Student: Which surface does this nanobody cover on its target, a nucleotidyltransferase domain-containing protein from Synechococcales? Residues are numbered sequentially along each chain, without an antibody numbering scheme.

Target: MLRWPSFDQVIDQATRWATTQQQQNPDLLAVGVFGSYGRGDAGVGSDLDLVLILESCALPIWERLRRWDTGALPLACDLLVYSREEWQTLPSWNPRLAEVLGRDARWLAGHPPHPSSSPAILRR

Starting nanobody: QLQLVESGGGLVQAGGSMRLSCAASRNIDNYDMGWHRQAPGKQRELVAKIESDKTDYADSVKGRFTISRDNTKNTVYLQMNSLKVEDTAVYYCAAIDVKSLKGYWGQGTQVTVSS

Predicted structure:
């Protein structure tokens, strides 16, 4: 019987998925893995945690969830879908997660903007 | 990780009622919860959501469907009354962590409404 896919197989398939999504969606700035696959310590039963960063996202949060079809991926996936602004301000409204993503994220496609690197006038 | 498991689907006659359940693997106090459905050949659509004690529904189900939650059981329900053939779909439980905006999907349960 088939075994749980290897770490490398999961990363390879996620990278292909991420590249395809970027080609089909020009507003998709970056796709990363985090959690156990980002840290490199995934085991049998681990979910695939993905973070997607969009230049802008006008969709309500519930519509963001249905936009991204992860059915082609070999594992159950959990998604973070952020706009550029949400990503850049993450340290302000969820500093623990910003730390985790800064430490653990592996960027499979694209380049995320820097969190909190923008001038403080973003409040305007 | 939050796991969501739907149950309660099946075959029902038009005009009948059915209650779906969504069991969460952990406490859901900090999650907005919702139900989506996907009929054959159609895109998945949000059917009902419950956010900070506020409920909202798709126009096609208002007055017939009720979403509720029981936090002591980590469970969300969808009560479906006056069912129509067009309600036939796979129904998915969904959750959004209000702190991170991370989204979670269940595996779905089939509801088939016969005439």
């Amino acid at each position: 019987m088939l075994r749980w896919p290897s770490f490398d197989q999961v990363i390879d398939q996620a990278t292909r998925w991420a590249t395809t999504q970027q080609q089909q969606n020009p507003d998709l700035l970056a796709v990363g893995v985090f959690g156990s696959y980002g840290r490199g310590d995934a085991g049998v039963g681990s979910d695939l945690d993905l973070v997607l960063i969009l230049e802008s996202c006008a969709l309500p949060i519930w519509e963001r969830l249905r936009r991204w079809d992860t059915g082609a991926l070999p594992l159950a996936c959990d998604l973070l879908v952020y706009s550029r602004e949400e990503w850049q301000t993450l340290p302000s409204w969820n500093p623990r997660l910003a730390e985790v993503l800064g430490r653990d994220a592996r960027w499979l496609a694209g380049h995320p903007p820097h969190p909190s690197s923008s001038p403080a006038i973003l409040r305007r | 990780q939050l796991q969501l498991v739907e149950s309660g689907g099946g075959l029902v006659q038009a005009g009948g009622s059915m209650r779906l359940s969504c069991a969460a693997s952990r406490n859901i106090d900090n999650y907005d919860m919702g139900w989506h459905r996907q009929a054959p050949g159609k895109q998945r659509e949000l059917v009902a959501k419950i956010e900070s004690d506020k409920t909202d529904y798709a126009d096609s189900v208002k007055g017939r469907f009720t979403i509720s939650r029981d936090n002591t059981k980590n469970t969300v329900y969808l009560q479906m009354n006056s069912l129509k053939v067009e309600d036939t779909a796979v129904y998915y439980c969904a959750a959004i962590d209000v702190k991170s905006l991370k989204g979670y999907w269940g595996q779905g349960t089939q509801v088939t409404v016969s005439s």

Tutor: It covers a helical patch formed by target I61, W62 and L65, and a strand running through D78, L79 and L80. Binder H36, L46, K49, E51 and I96 gather around target W62, while part of the binder's CDR3 loop lies along the strand. All structures and binding effects here come from calculation, not experiment.

Student: What does I96->Y do? In the binder's CDR3, I96 rests against target I61, W62 and L65.

Tutor: Predicted affinity is far lower, and the variant has no reliable modelled pose. The tyrosine ring is probably too long for the nonpolar space that isoleucine fills. The starting sequence remains the working design.

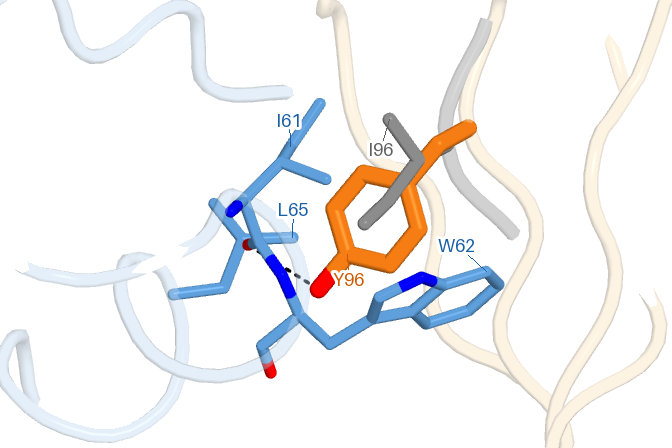
Binder I96->Y beside target I61, W62 and L65, with the old side chain in gray, the new one in orange and target residues in blue. These views use one predicted model apiece and draw its polar contacts as dashes; the text follows the consensus of the predictions, so the two can differ.

Student: Binder K102, also in CDR3, forms a salt bridge with target D49 and lies against D78 and L80. How does K102->Y fare?

Tutor: It is strongly disfavored by the calculation, which cannot place the nanobody with confidence. Tyrosine gives up the positive charge and adds a large, rigid ring that may not fit.

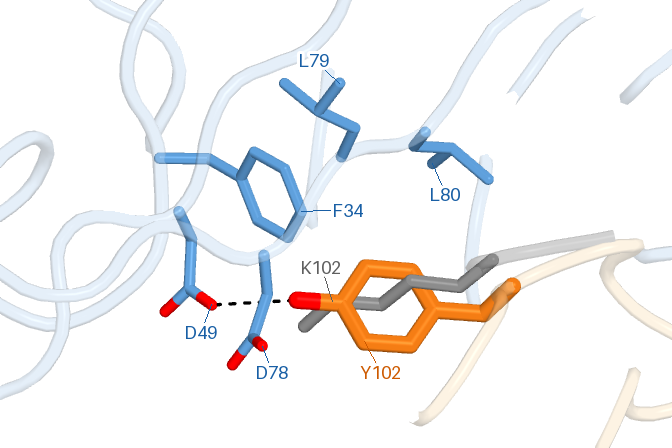
Binder K102->Y with target F34, D49, D78, L79 and L80.

Student: Next door, binder G103 makes a backbone-to-backbone hydrogen bond with target L79. What about G103->N?

Tutor: Predicted affinity drops sharply, and the binding geometry becomes uncertain. Glycine has no side chain and adopts backbone angles that are difficult for other residues. Either property could be what lets the two chains pair so closely.

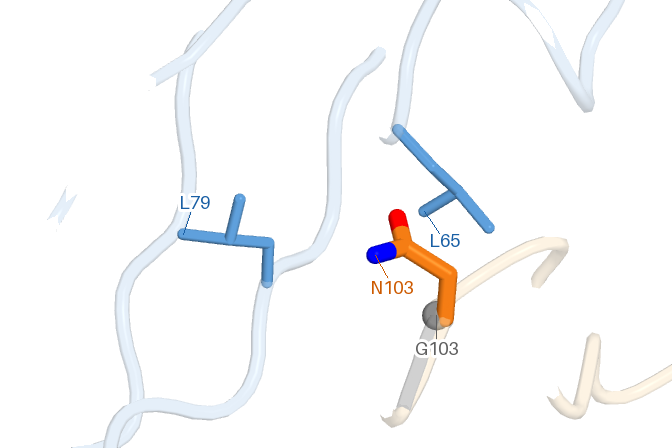
Binder G103->N, laid onto the working design's pose, near target L65 and L79.

Student: And K99->N? This CDR3 lysine hydrogen-bonds through its backbone to target N94.

Tutor: Predicted affinity is essentially unchanged. Asparagine keeps the same backbone bond, which suggests that the lysine's charge contributes little. The working design retains K99.

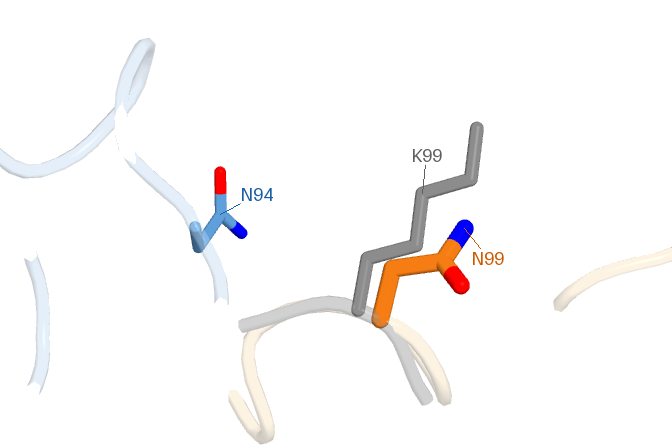
Binder K99->N next to target N94.

Student: Suppose the binder takes K102->T, replacing the lysine that pairs with target D49 and touches D78 and L80.

Tutor: Predicted affinity is lower, with no dependable pose to inspect. Threonine is short and branches close to the backbone, so it likely loses the salt bridge without reaching far enough to offer packing in return.

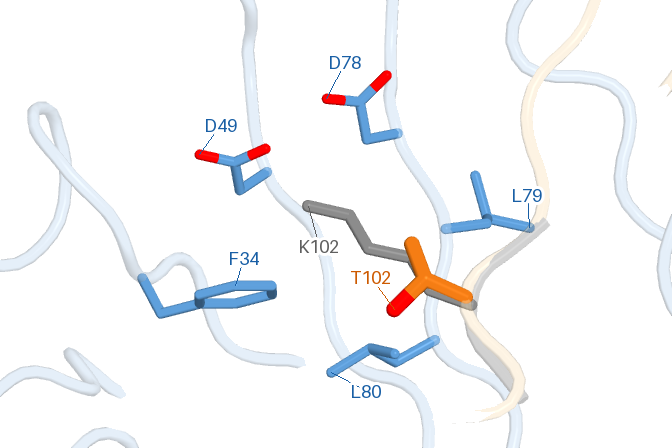
Binder K102->T among target F34, D49, D78, L79 and L80.

Student: What happens with K99->W, where the binder's backbone meets target N94?

Tutor: The calculation disfavors it heavily and settles on no convincing complex. The backbone bond alone doesn't explain that. Since asparagine is tolerated, the bulk of tryptophan may crowd the site or alter the loop's shape.

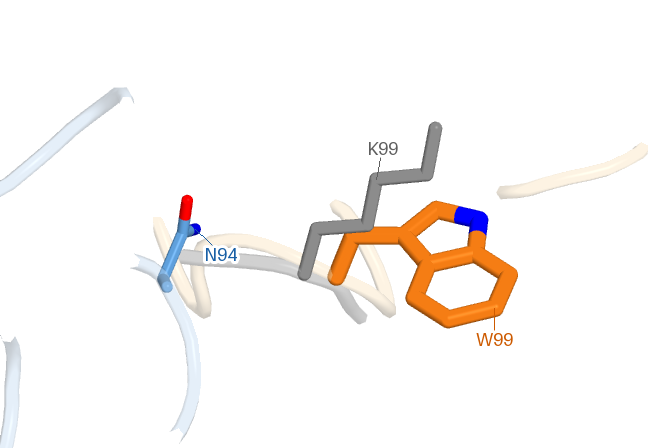
Binder K99->W next to target N94.

Student: Binder A95, near the start of CDR3, only grazes target W62 and L65. How does A95->T compare?

Tutor: Its predicted affinity is much lower, and its placement is unreliable. Such light contact offers little explanation, but a larger, branched side chain might disturb the base of the loop.

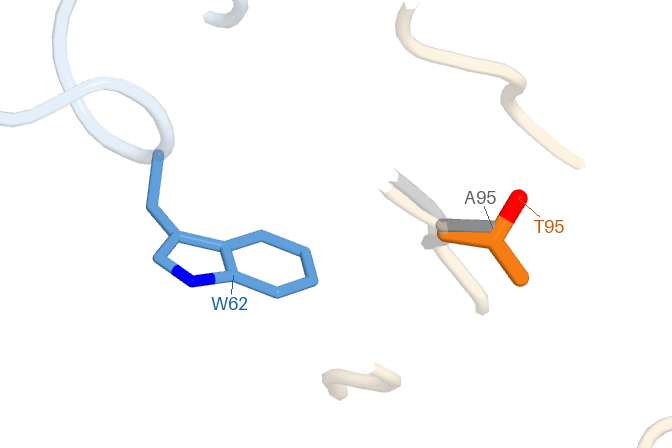
Binder A95->T near target W62.

Student: The backbone of binder S100, in CDR3, hydrogen-bonds to target Y82. What does S100->D give?

Tutor: It is disfavored by the calculation, and no trustworthy pose emerges. One possibility is that aspartate brings a charge into partly nonpolar surroundings, where shedding its water is costly.

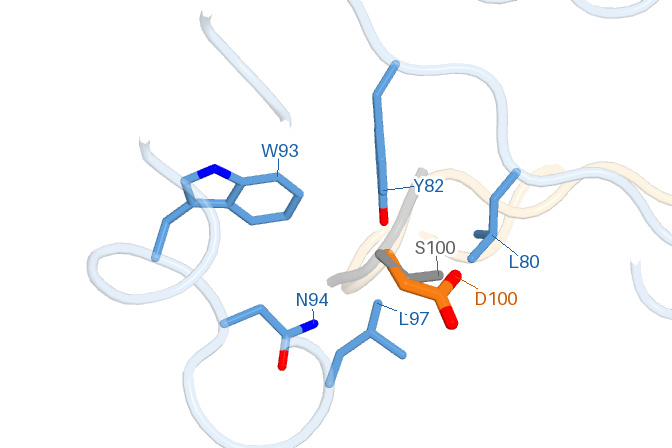
Binder S100->D with target L80, Y82, W93, N94 and L97.

Student: How about K102->H? Again, the binder's lysine bridges to target D49 and leans on D78 and L80.

Tutor: The calculation rates it about level with the working design. Histidine loses the salt bridge but contacts target F34, D78, L79 and L80, so broader packing seems to offset the missing charge pair. The substitution is not carried forward.

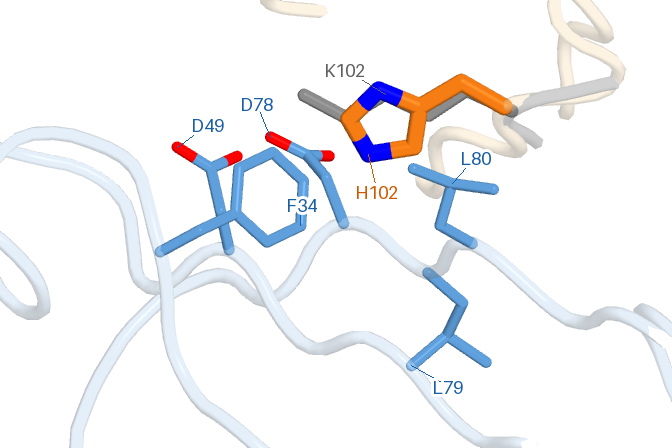
Binder K102->H alongside target F34, D49, D78, L79 and L80.

Student: And K102->L, in place of that same lysine against target D49, D78 and L80?

Tutor: Predicted affinity is higher, and this variant becomes the working design. Leucine sits against target D78, L79 and L80 with no salt bridge. A medium-sized hydrophobic side chain apparently suits this strand better than a charge does, perhaps because a salt bridge must compete with water.

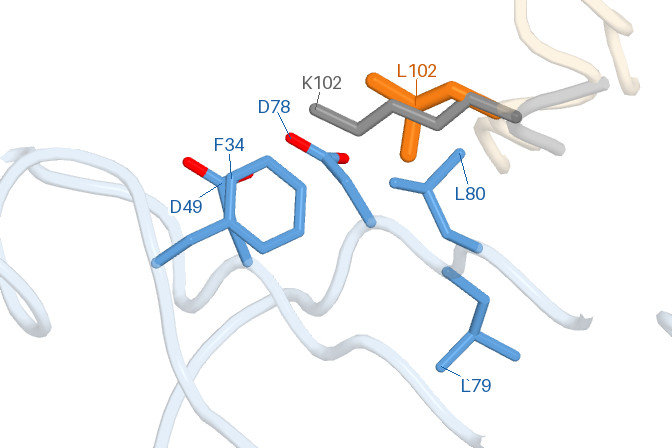
Binder K102->L with target F34, D49, D78, L79 and L80.

Student: Its CDR3 neighbor L101 touches target I61 and Y82. What is the effect of L101->Y?

Tutor: The calculation favors it, so Y101 joins L102 in the working design. The tyrosine lies against target I61 and W93, and binder L102 now also reaches target F34. The gain may come from the aromatic ring's own packing, from a small resettling of the loop, or from both.

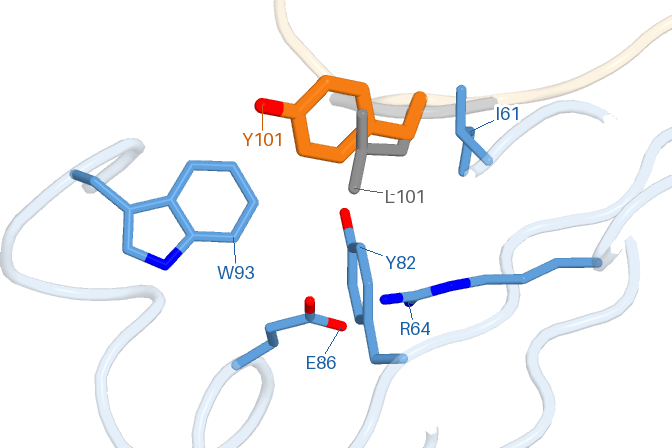
Binder L101->Y among target I61, R64, Y82, E86 and W93.

Student: In this working design, binder A95 just brushes target W62. What does A95->S do?

Tutor: Predicted affinity falls steeply, and the model finds no secure arrangement. Serine is only a little larger than alanine, so bulk is unlikely to be the whole story. Serine and threonine both add a hydroxyl, which may be poorly accommodated at the foot of CDR3.

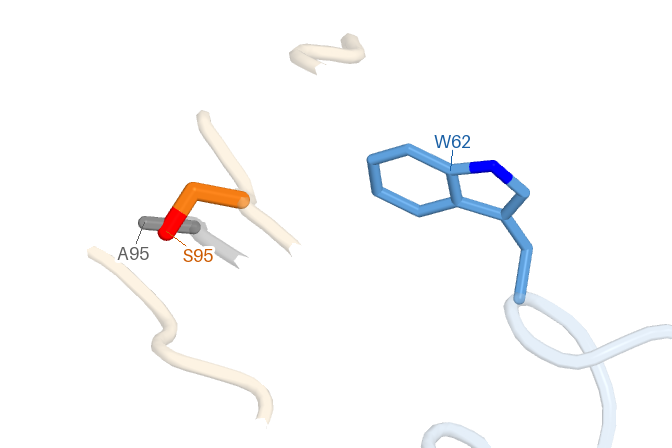
Binder A95->S near target W62.

Student: Binder L102 now contacts target F34, D78, L79 and L80. How does L102->F fare?

Tutor: It is strongly disfavored by the calculation, leaving the pose in doubt. Together with the tyrosine variant, this suggests that a six-membered ring is too big here, although the smaller histidine ring can be accommodated.

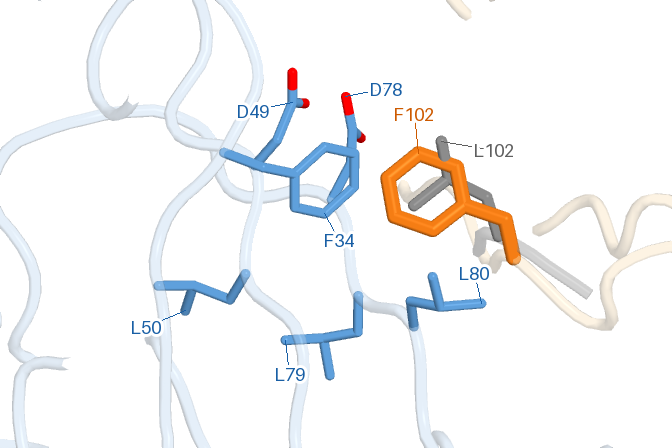
Binder L102->F with target F34, D49, L50, D78, L79 and L80.

Student: What about L102->V, changing the same leucine between target F34 and the strand?

Tutor: Predicted affinity is far lower than with leucine, and there is no well-defined complex. Like threonine, valine is short and branched at its beta carbon. Hydrophobicity alone seems insufficient, since the side chain probably also needs reach and a suitable shape.

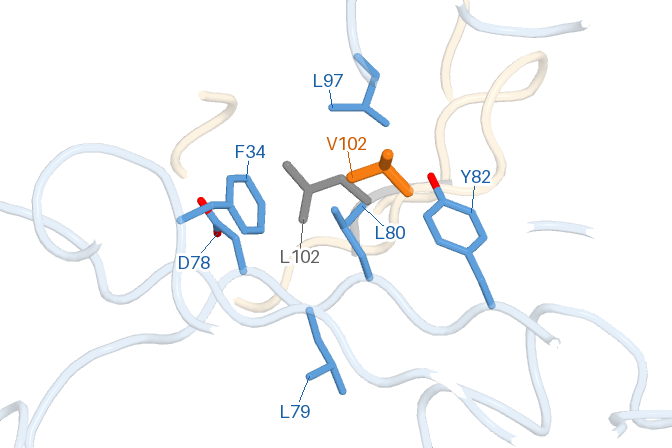
Binder L102->V with target F34, D78, L79, L80, Y82 and L97.

Student: In the binder's CDR2, K49 lies against target W62. What follows from K49->I?

Tutor: Much lower predicted affinity, so K49 stays. Isoleucine still touches target W62, but elsewhere binder Y101 loses its contact with target W93, and binder Q3 gains a hydrogen bond to target D47. These changes hint that the nanobody shifts, though they don't clearly account for so large a loss. A flexible lysine may fit along the tryptophan ring better than a branched isoleucine.

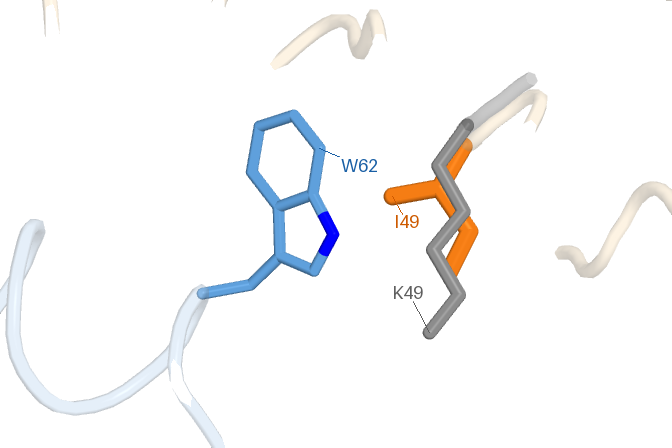
Binder K49->I beside target W62.

Student: Binder A94, at the base of CDR3, makes only glancing contact with target W62 and L65. And A94->K?

Tutor: The calculation disfavors it by a wide margin and yields no credible pose. Light contact need not mean spare room, and a long, charged side chain probably collides with the target's helix.

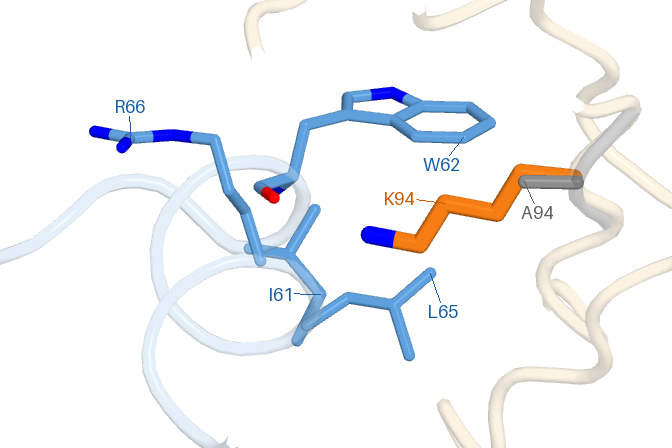
Binder A94->K, laid onto the working design's pose, with target I61, W62, L65 and R66.

Student: Binder D32, in CDR1, scarcely reaches target W62. What does D32->H do?

Tutor: It raises predicted affinity and enters the working design. Histidine packs against target W62, joining the binder residues around that side chain. A ring is plausibly a better neighbor for tryptophan than a short, negatively charged carboxylate.

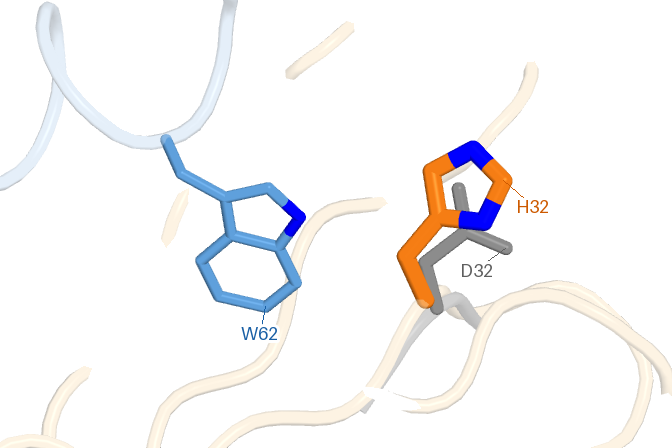
Binder D32->H beside target W62.

Student: Which design comes out best overall?

Tutor: The one carrying D32->H + L101->Y + K102->L. Its predicted affinity is far higher than that of the starting nanobody, and its interface is modelled with confidence.

Its sequence is: QLQLVESGGGLVQAGGSMRLSCAASRNIDNYHMGWHRQAPGKQRELVAKIESDKTDYADSVKGRFTISRDNTKNTVYLQMNSLKVEDTAVYYCAAIDVKSYLGYWGQGTQVTVSS

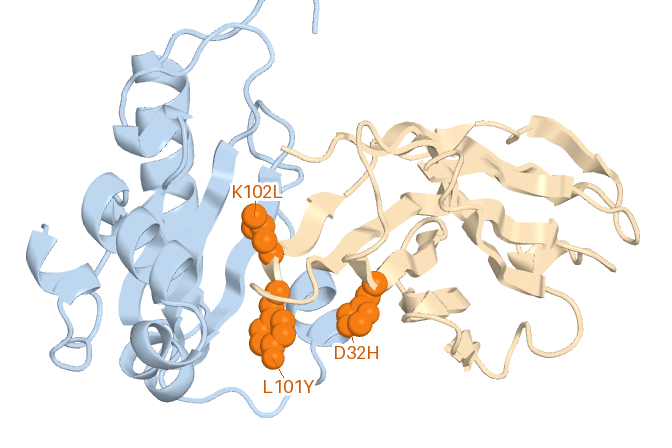
The whole final complex, with the target in pale blue, the binder in pale orange and the side chains from D32->H + L101->Y + K102->L as orange spheres.

Student: So what does this target want from a binder?

Tutor: On the helix, the predictions favor a close fit around target W62. Binder H32, H36, L46, K49, A94 and I96 pack against it, and E51 supplies a hydrogen bond. Binder I96 also covers target I61 and L65, with framework W105 helping on L65. Among the side chains compared, the preferred ones are histidine at binder position 32, lysine at 49, isoleucine at 96 and small, nonpolar alanines at 94 and 95.

Along the strand, they favor glycine at binder position 103, pairing with the backbone of target L79, and leucine at 102, reaching target F34 and D78 through L80. Nearby, they prefer tyrosine at 101 against target I61, and serine at 100, whose backbone bonds to target Y82. Position 99 accepts lysine or asparagine.

The predictions argue against large aromatic rings at binder positions 96, 99 and 102, beta-branched residues at 49 and 102, a hydroxyl at 95, lysine at 94, aspartate at 100 and asparagine at 103. Overall, they favor packing that matches the available space while leaving the small residues and backbone pairing of CDR3 intact.